# Designing a minibinder for an EF-Tu-like domain

A phenylalanine sits on a loop of this target, offering a binder a broad aromatic ring beside a sheet of strands. The target is an EF-Tu-like (translation elongation factor) domain-containing protein from Ruania, or possibly one domain of it. All structures and binding effects here are computed, and none is measured.

Target: MFWRKRKAKDSATTTGPTEFTAGSLTVESVFTITGRGTVVAGTVDSGSLAEGQHVTVLRSGQVVVASRIAGVEMFQQRGTVAEAGVQAGLLLEGVHRTMVEPGDVVVG

Starting binder: PSEELKEELKKLAEELQKKYPGNPLVIPLNLMAQGYEVDPGGDFEISKISKEDVEEFAKKYPLVAEELRKIYEKQ

In silico complex, binder last:
């Protein structure tokens, strides 16, 4: 029985939150929510980006900062996942707004 | 924010999304309509909205116009 051979409890075969398509969003604006932090907003270029996902902010292909999406805001859409083509705001943990700028790319 | 301000914010965000799909103000306005205090901190790309529409929106949504004026004066 494979799951008794430790496949199992499958809980064990998963190493992270990789059940989404790796996503990309080009930052079009940066703003702050008082008491919450920095939001980067733009349209998802490809894949999807989700609340809880670890992401990297790139500038001209170079890492600027690594973060985690603490929240996703979409216009008149409920959910925690922004899919390609959707305009979204991403609340980034631990990112000061001076660390990021329009033109940066958030990748998951 | 008052319930009247939230309603104006919601209506403006809806109107902008309809007339200017993907406009950078839509997400911030939507968050303000939910009661979040948003600090623009930098450039909103208002240049994609005609001057006539900016003036019309300011007349239609005076509570929003006043709130945005306060935010920008602190910068």
């Amino acid at each position: 029985m494979f799951w008794r051979k430790r496949k199992a409890k499958d809980s064990a075969t998963t190493t992270g939150p990789t059940e989404f398509t790796a996503g990309s969003l080009t930052v079009e604006s940066v703003f702050t929510i008082t008491g919450r932090g920095t939001v980067v907003a733009g349209t998802v270029d490809s894949g999807s980006l989700a609340e809880g996902q670890h992401v990297t902010v790139l500038r001209s292909g170079q890492v600027v900062v690594a973060s985690r999406i603490a929240g996703v805001e979409m216009f008149q859409q409920r959910g925690t996942v922004a899919e390609a083509g959707v305009q979204a705001g991403l609340l980034l943990e631990g990112v000061h707004r001076t660390m990021v700028e329009p033109g940066d790319v958030v990748v998951g | 924010p008052s319930e009247e301000l939230k309603e104006e914010l919601k209506k403006l965000a809806e109107e902008l999304q309809k007339k200017y799909p993907g406009n950078p103000l839509v997400i911030p306005l939507n968050l303000m309509a939910q009661g979040y205090e948003v600090d623009p901190g930098g450039d909103f790309e208002i240049s994609k909205i005609s001057k006539e529409d900016v003036e019309e929106f300011a007349k239609k949504y005076p509570l929003v116009a006043e709130e945005l004026r306060k935010i920008y004066e602190k910068q």

At the start, the binder's first two helices meet that loop residue, target F75. The second helix also covers target F31 and hydrogen-bonds to target E73, while a short binder strand pairs with the target's backbone. Each round makes substitutions in the parent sequence, the best binder so far, and is compared with it.

## The strand edge and the helices

Round 1. Is binding preserved in the D39E, G41A variant?

Prediction: preserved and improved. On the binder's strand, E39 keeps the backbone hydrogen bond to target T32 but gives up the salt bridge to target R97. In the following loop, glycine only grazed R97, whereas alanine rests against target V30 and R97 and bonds backbone to backbone with V30. Extended strand pairing may explain the gain, though neither substitution is tested alone. Both enter the parent sequence.

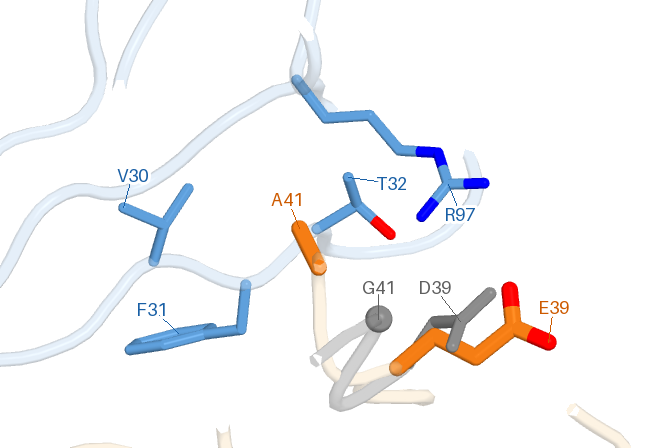
D39E and G41A beside target V30, F31, T32 and R97, with old side chains gray, new ones orange and target residues blue. The close-ups each come from a single predicted structure, whose polar contacts are dashed; some don't hold up in repeat predictions, and the text doesn't count them.

Round 2. Assume A13I and A41I are introduced. Is binding expected to drop?

Prediction: yes, sharply. Binder position 13, in the first helix, still touches target F75, but binder E14 and V26 lose that ring. I41 makes no lasting target contact, so the bond to target V30 disappears. A bulky, branched side chain may not fit this loop.

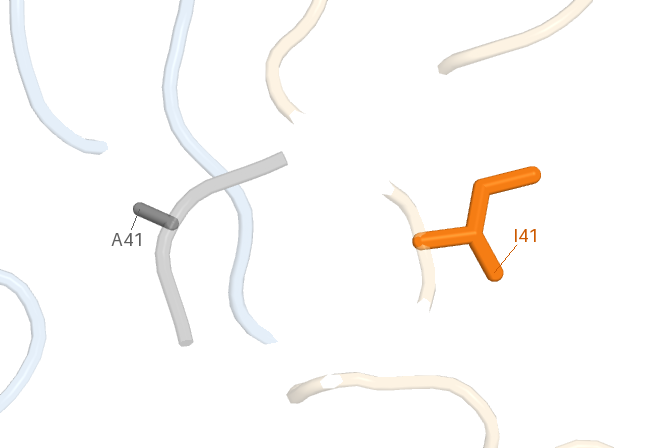
A41I, with the old binder laid onto the new pose and no target residue close enough to draw.

Round 3. True or false: Q17K with N30S would outperform the parent sequence.

Prediction: false, they roughly tie. Binder K17 lies against target F75 as glutamine did. In the second helix, serine's hydroxyl takes over asparagine's hydrogen bond to target E73, and F75 contact persists. The parent stays.

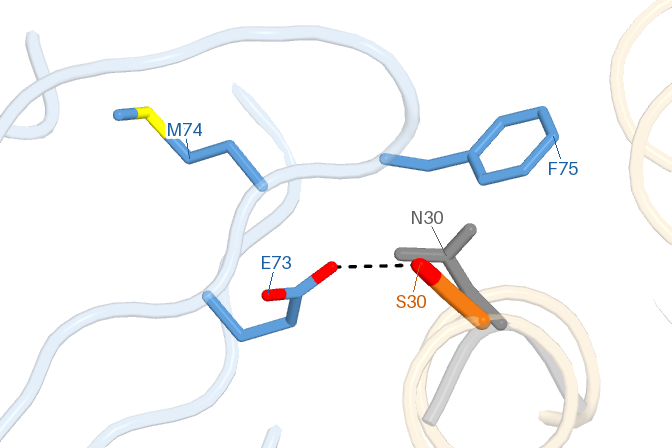
N30S near target E73, M74 and F75.

Round 4. Which way does binding move with K10R, A13G, P28V and N30S?

Prediction: upward. Binder R10 newly brushes target F75 and Q76, while G13 retains only a slight touch on F75. V28 meets target F31 as proline did, and S30 nestles against target E73 while keeping the hydrogen bond. Replacing proline restores a backbone NH, which could steady the second helix, but the credit belongs to the group. All four are carried forward.

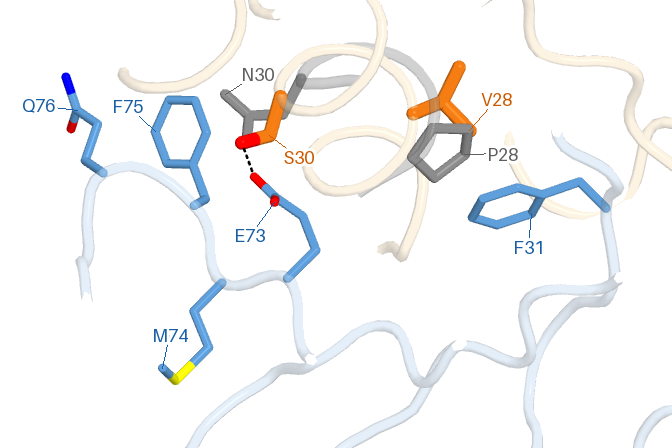
N30S and P28V with target F31, E73, F75 and Q76.

## Around target E73 and F75

Round 5. Does the L31V, E37T variant preserve binding?

Prediction: no, it is reduced. In the binder's second helix, L31 spans target F31, I33 and E73, but the shorter valine no longer reaches E73. Loop residue T37 keeps the backbone bond to target T34. Lost reach and valine's poorer fit in helices are plausible causes.

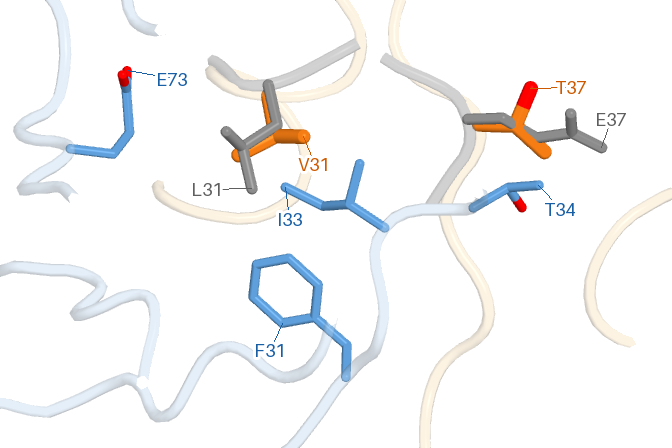
L31V and E37T with target F31, I33, T34 and E73.

Round 6. Suppose E14D and Q34R are made. Should binding fall?

Prediction: no, it stays about level. The shorter binder D14 loses the hydrogen bond to target Q76 and only skims it and F75. At the end of the second helix, R34 replaces a hydrogen bond to target E73 with a salt bridge. The effects may cancel, or both may be small. Neither is kept.

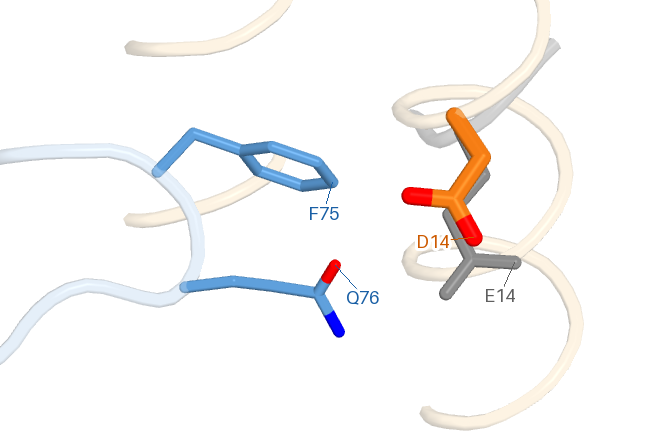
E14D beside target F75 and Q76.

Round 7. True or false: I27M, S30R, Y36F and E37T together would beat the parent.

Prediction: false, they fall far short. Binder I27 sits among target F31, A41, E73, Q87 and A88; methionine shifts toward F75 and G89 and abandons F31. Binder R30 bonds to the backbone of F75 instead of to E73. F36 lacks the hydroxyl that bonded to target R36, while T37 still pairs with target T34. Disruption at the center of the interface is a likely explanation.

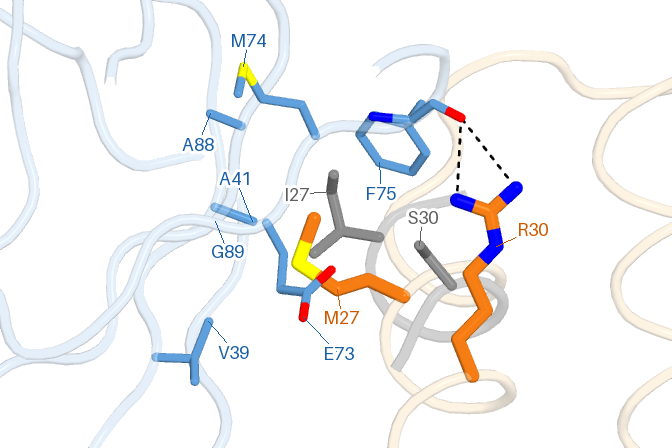
I27M and S30R with target residues including A41, E73, F75, A88 and G89.

## The rim of the interface

Round 8. In which direction do L9V and G22V shift binding?

Prediction: neither, to any clear degree. Binder position 9 just grazes target F75 with either side chain. In the loop between the first two helices, V22 loses glycine's backbone bond to target Q87. Binder E14 also lets go of target F75 and Q76, but new contacts, including a salt bridge from binder K48 to target E28, may compensate. The parent stands.

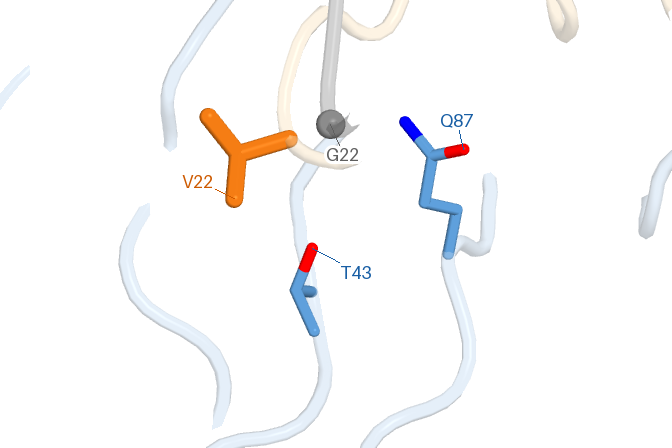
G22V near target T43 and Q87.

Round 9. Is binding retained with E14L and E37M?

Prediction: yes, essentially. Binder L14 keeps contact with target F75 but cannot hydrogen-bond to Q76, which binder R10 now leans against. M37 loses side-chain packing with target T34 yet keeps the backbone bond, which almost any residue can supply. Neither is adopted.

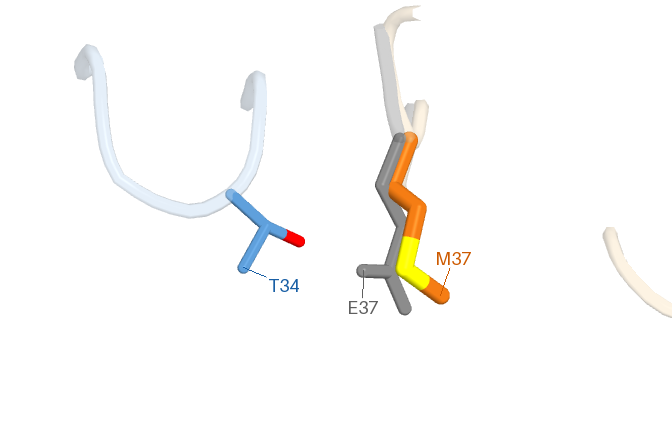
E37M beside target T34.

Round 10. Assume G22K and E37L are introduced. Does binding weaken?

Prediction: no, it holds roughly steady. Binder K22 gives up the backbone bond to target Q87, again with no evident cost. L37 keeps both packing and backbone pairing with target T34, suggesting that charge matters little here. The parent is unchanged.

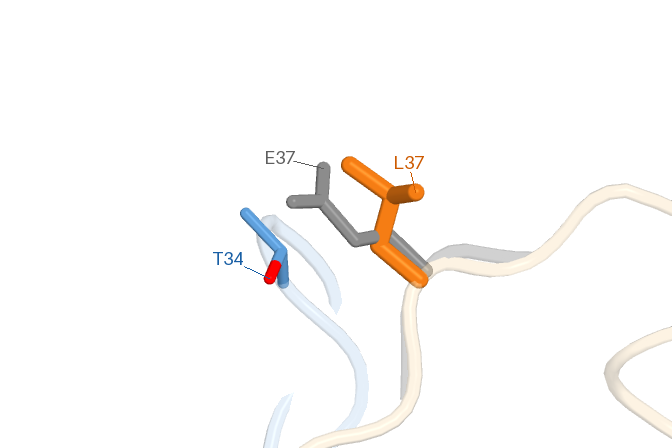
E37L beside target T34.

Round 11. True or false: P24H with F44H would bind better than the parent.

Prediction: false, the two are about even. At the start of the binder's second helix, P24 touched target S29; histidine reaches further and hydrogen-bonds to target E28 and Q87. In the third helix, H44 loses phenylalanine's contact with E28. Extra contacts bring no net gain, and the parent stays.

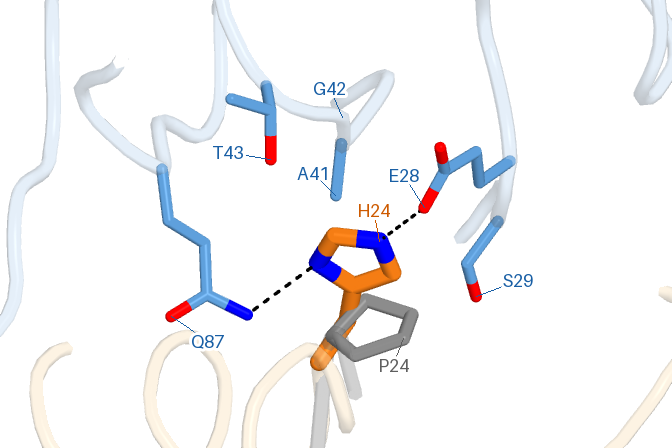
P24H with target residues including E28, S29, A41 and Q87.

Round 12. What is the direction of any change with E8Q and F44I?

Prediction: binding improves. Binder position 8 has no lasting target contact before or after, though glutamine removes a negative charge. I44 trades contact with target E28 for target P102, whose nonpolar ring plausibly suits isoleucine. Their contributions cannot be separated, and both join the parent sequence.

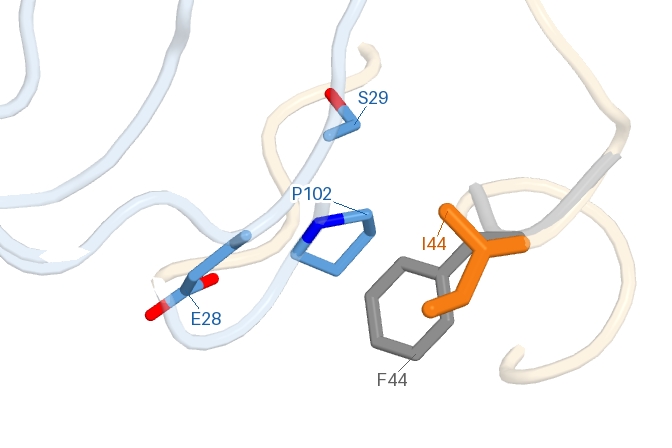
F44I with target E28, S29 and P102.

## Across the target's sheet and loop

Round 13. Does binding survive Q34S and A41G?

Prediction: it is greatly reduced. Binder S34 appears too short to reach target E73 and loses the hydrogen bond. G41 bonds to target R97 instead of pairing with V30. Binder I27 also slips off target F31, and binder I44 off target P102. Loosening two separate anchors may shift the whole binder.

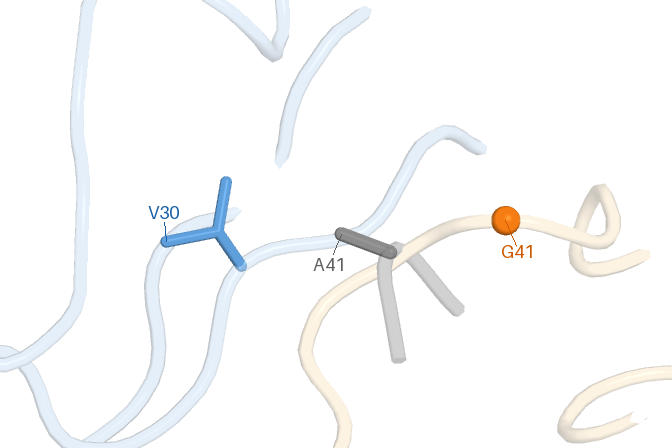
A41G beside target V30.

Round 14. Suppose V26F, I27Y, A41M and E45N are combined. Is a drop expected?

Prediction: yes, a large one. In the parent, binder V26 touches target F75, I27 fits against target F31 and its neighbors, A41 pairs with target V30, and E45 grazes target S29. The variant cannot be placed reliably, so its contacts are unknown. Crowding by three larger side chains is one possibility.

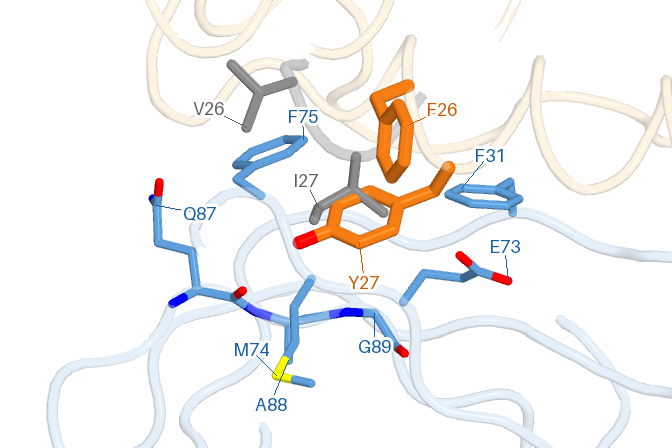
I27Y and V26F with target residues including F31, E73, F75 and A88.

Round 15. True or false: G13A with V28F would outdo the parent.

Prediction: false, it does worse. Binder A13 makes fuller contact with target F75, and F28 still meets target F31. However, binder E14 and Y36 lose their hydrogen bonds to target Q76 and R36, and binder I44 leaves target P102. The added bulk may nudge the binder out of position.

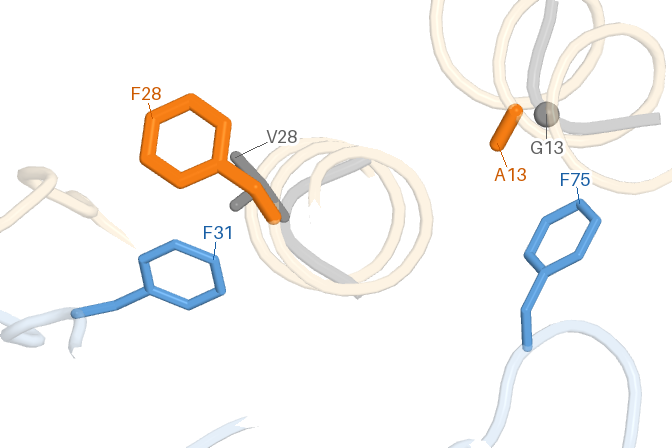
V28F and G13A with target F31 and F75.

Round 16. Which way does binding go with Q17L, I27K, V38L and E39L?

Prediction: steeply downward. In the parent, binder Q17 touches target F75, I27 and V38 cover target F31, and E39 pairs with target T32. No dependable binding arrangement emerges for the variant. Burying lysine's charge in place of I27 could be costly, but the other substitutions may contribute.

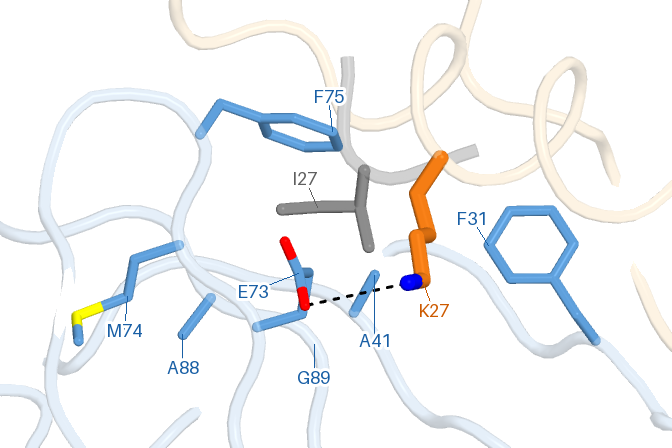
I27K with target residues including F31, A41, E73 and A88.

Round 17. Is binding preserved with R10Q, G13L, I27Y and E39Q?

Prediction: no, it is much weaker, and the modelled complex is too uncertain to supply contacts. Binder R10 and G13 had only skimmed target F75, and E39 bonded to target T32 through its backbone. Tyrosine may be too large for the space I27 fills, although it again comes with other substitutions.

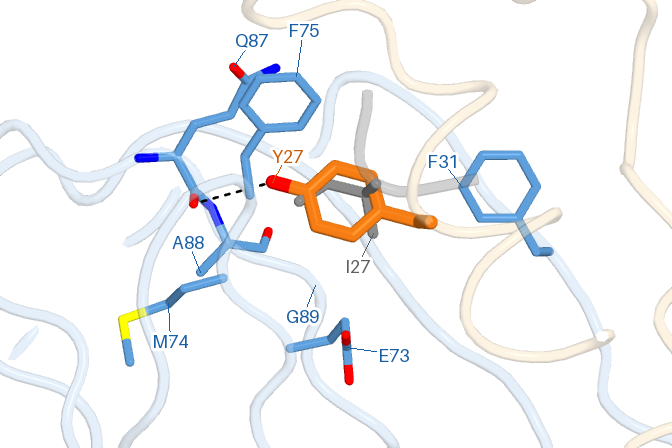
I27Y with target residues including F31, E73, Q87 and A88.

Round 18. Assume E14K and P40I are introduced. Does binding decline?

Prediction: yes, it drops. Binder K14 still touches target F75 and Q76 but loses the hydrogen bond. I40 lacks proline's light contacts with target V30, F31 and R97, and neighboring binder A41 loses its pairing with V30. Proline may hold this stretch of backbone in shape. The parent is retained.

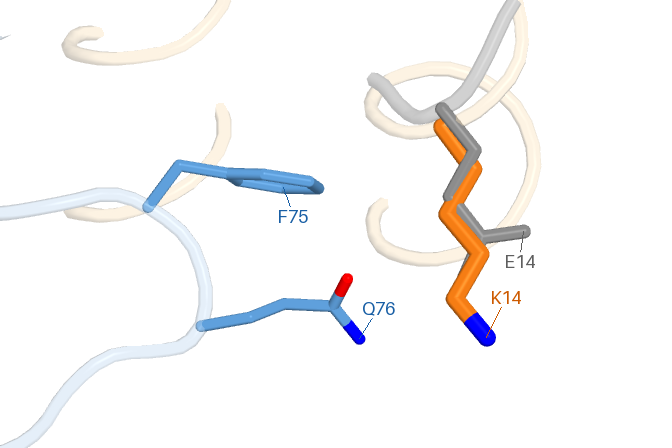
E14K beside target F75 and Q76.

## The whole complex

The best design comes from round 12 and carries E8Q, K10R, A13G, P28V, N30S, D39E, G41A and F44I. It is predicted to bind far better than the starting binder, with a confidently modelled interface.

Final binder: PSEELKEQLRKLGEELQKKYPGNPLVIVLSLMAQGYEVEPAGDIEISKISKEDVEEFAKKYPLVAEELRKIYEKQ

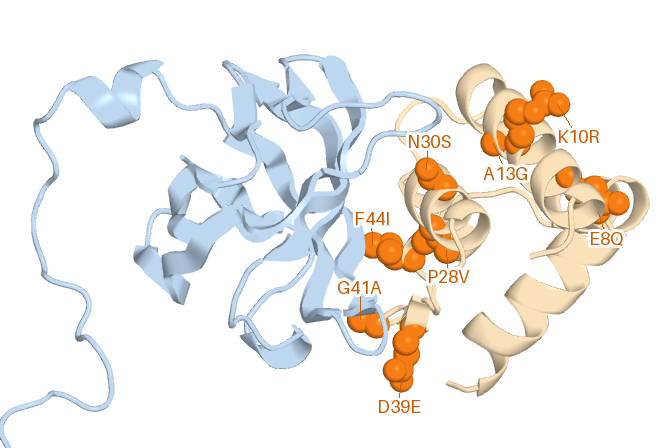
The final complex, with the target pale blue, the binder pale orange and side chains that differ from the start as orange spheres.

## What this target wants

The predictions favor a nonpolar patch over target F31, formed by binder I27, V28, L31 and V38. Binder E14, Q17, V26 and S30 surround target F75. For target E73, they favor a small hydrogen-bond donor at binder position 30 and a long one, glutamine or arginine, at 34.

They also favor backbone pairing from binder positions 37, 39 and 41 to target T34, T32 and V30, with proline at 40 and alanine at 41. Isoleucine at binder position 44 appears to suit target P102, while positions 22, 24 and 37 seem more permissive.

Since substitutions always come in groups, the cautions are inferences. Avoid replacing binder I27 or A41: every variant that does so is predicted to bind far worse. Be wary of shortening binder L31 or Q34, or adding bulk at 13, 28 or 30. An extra contact or salt bridge does not guarantee better predicted binding.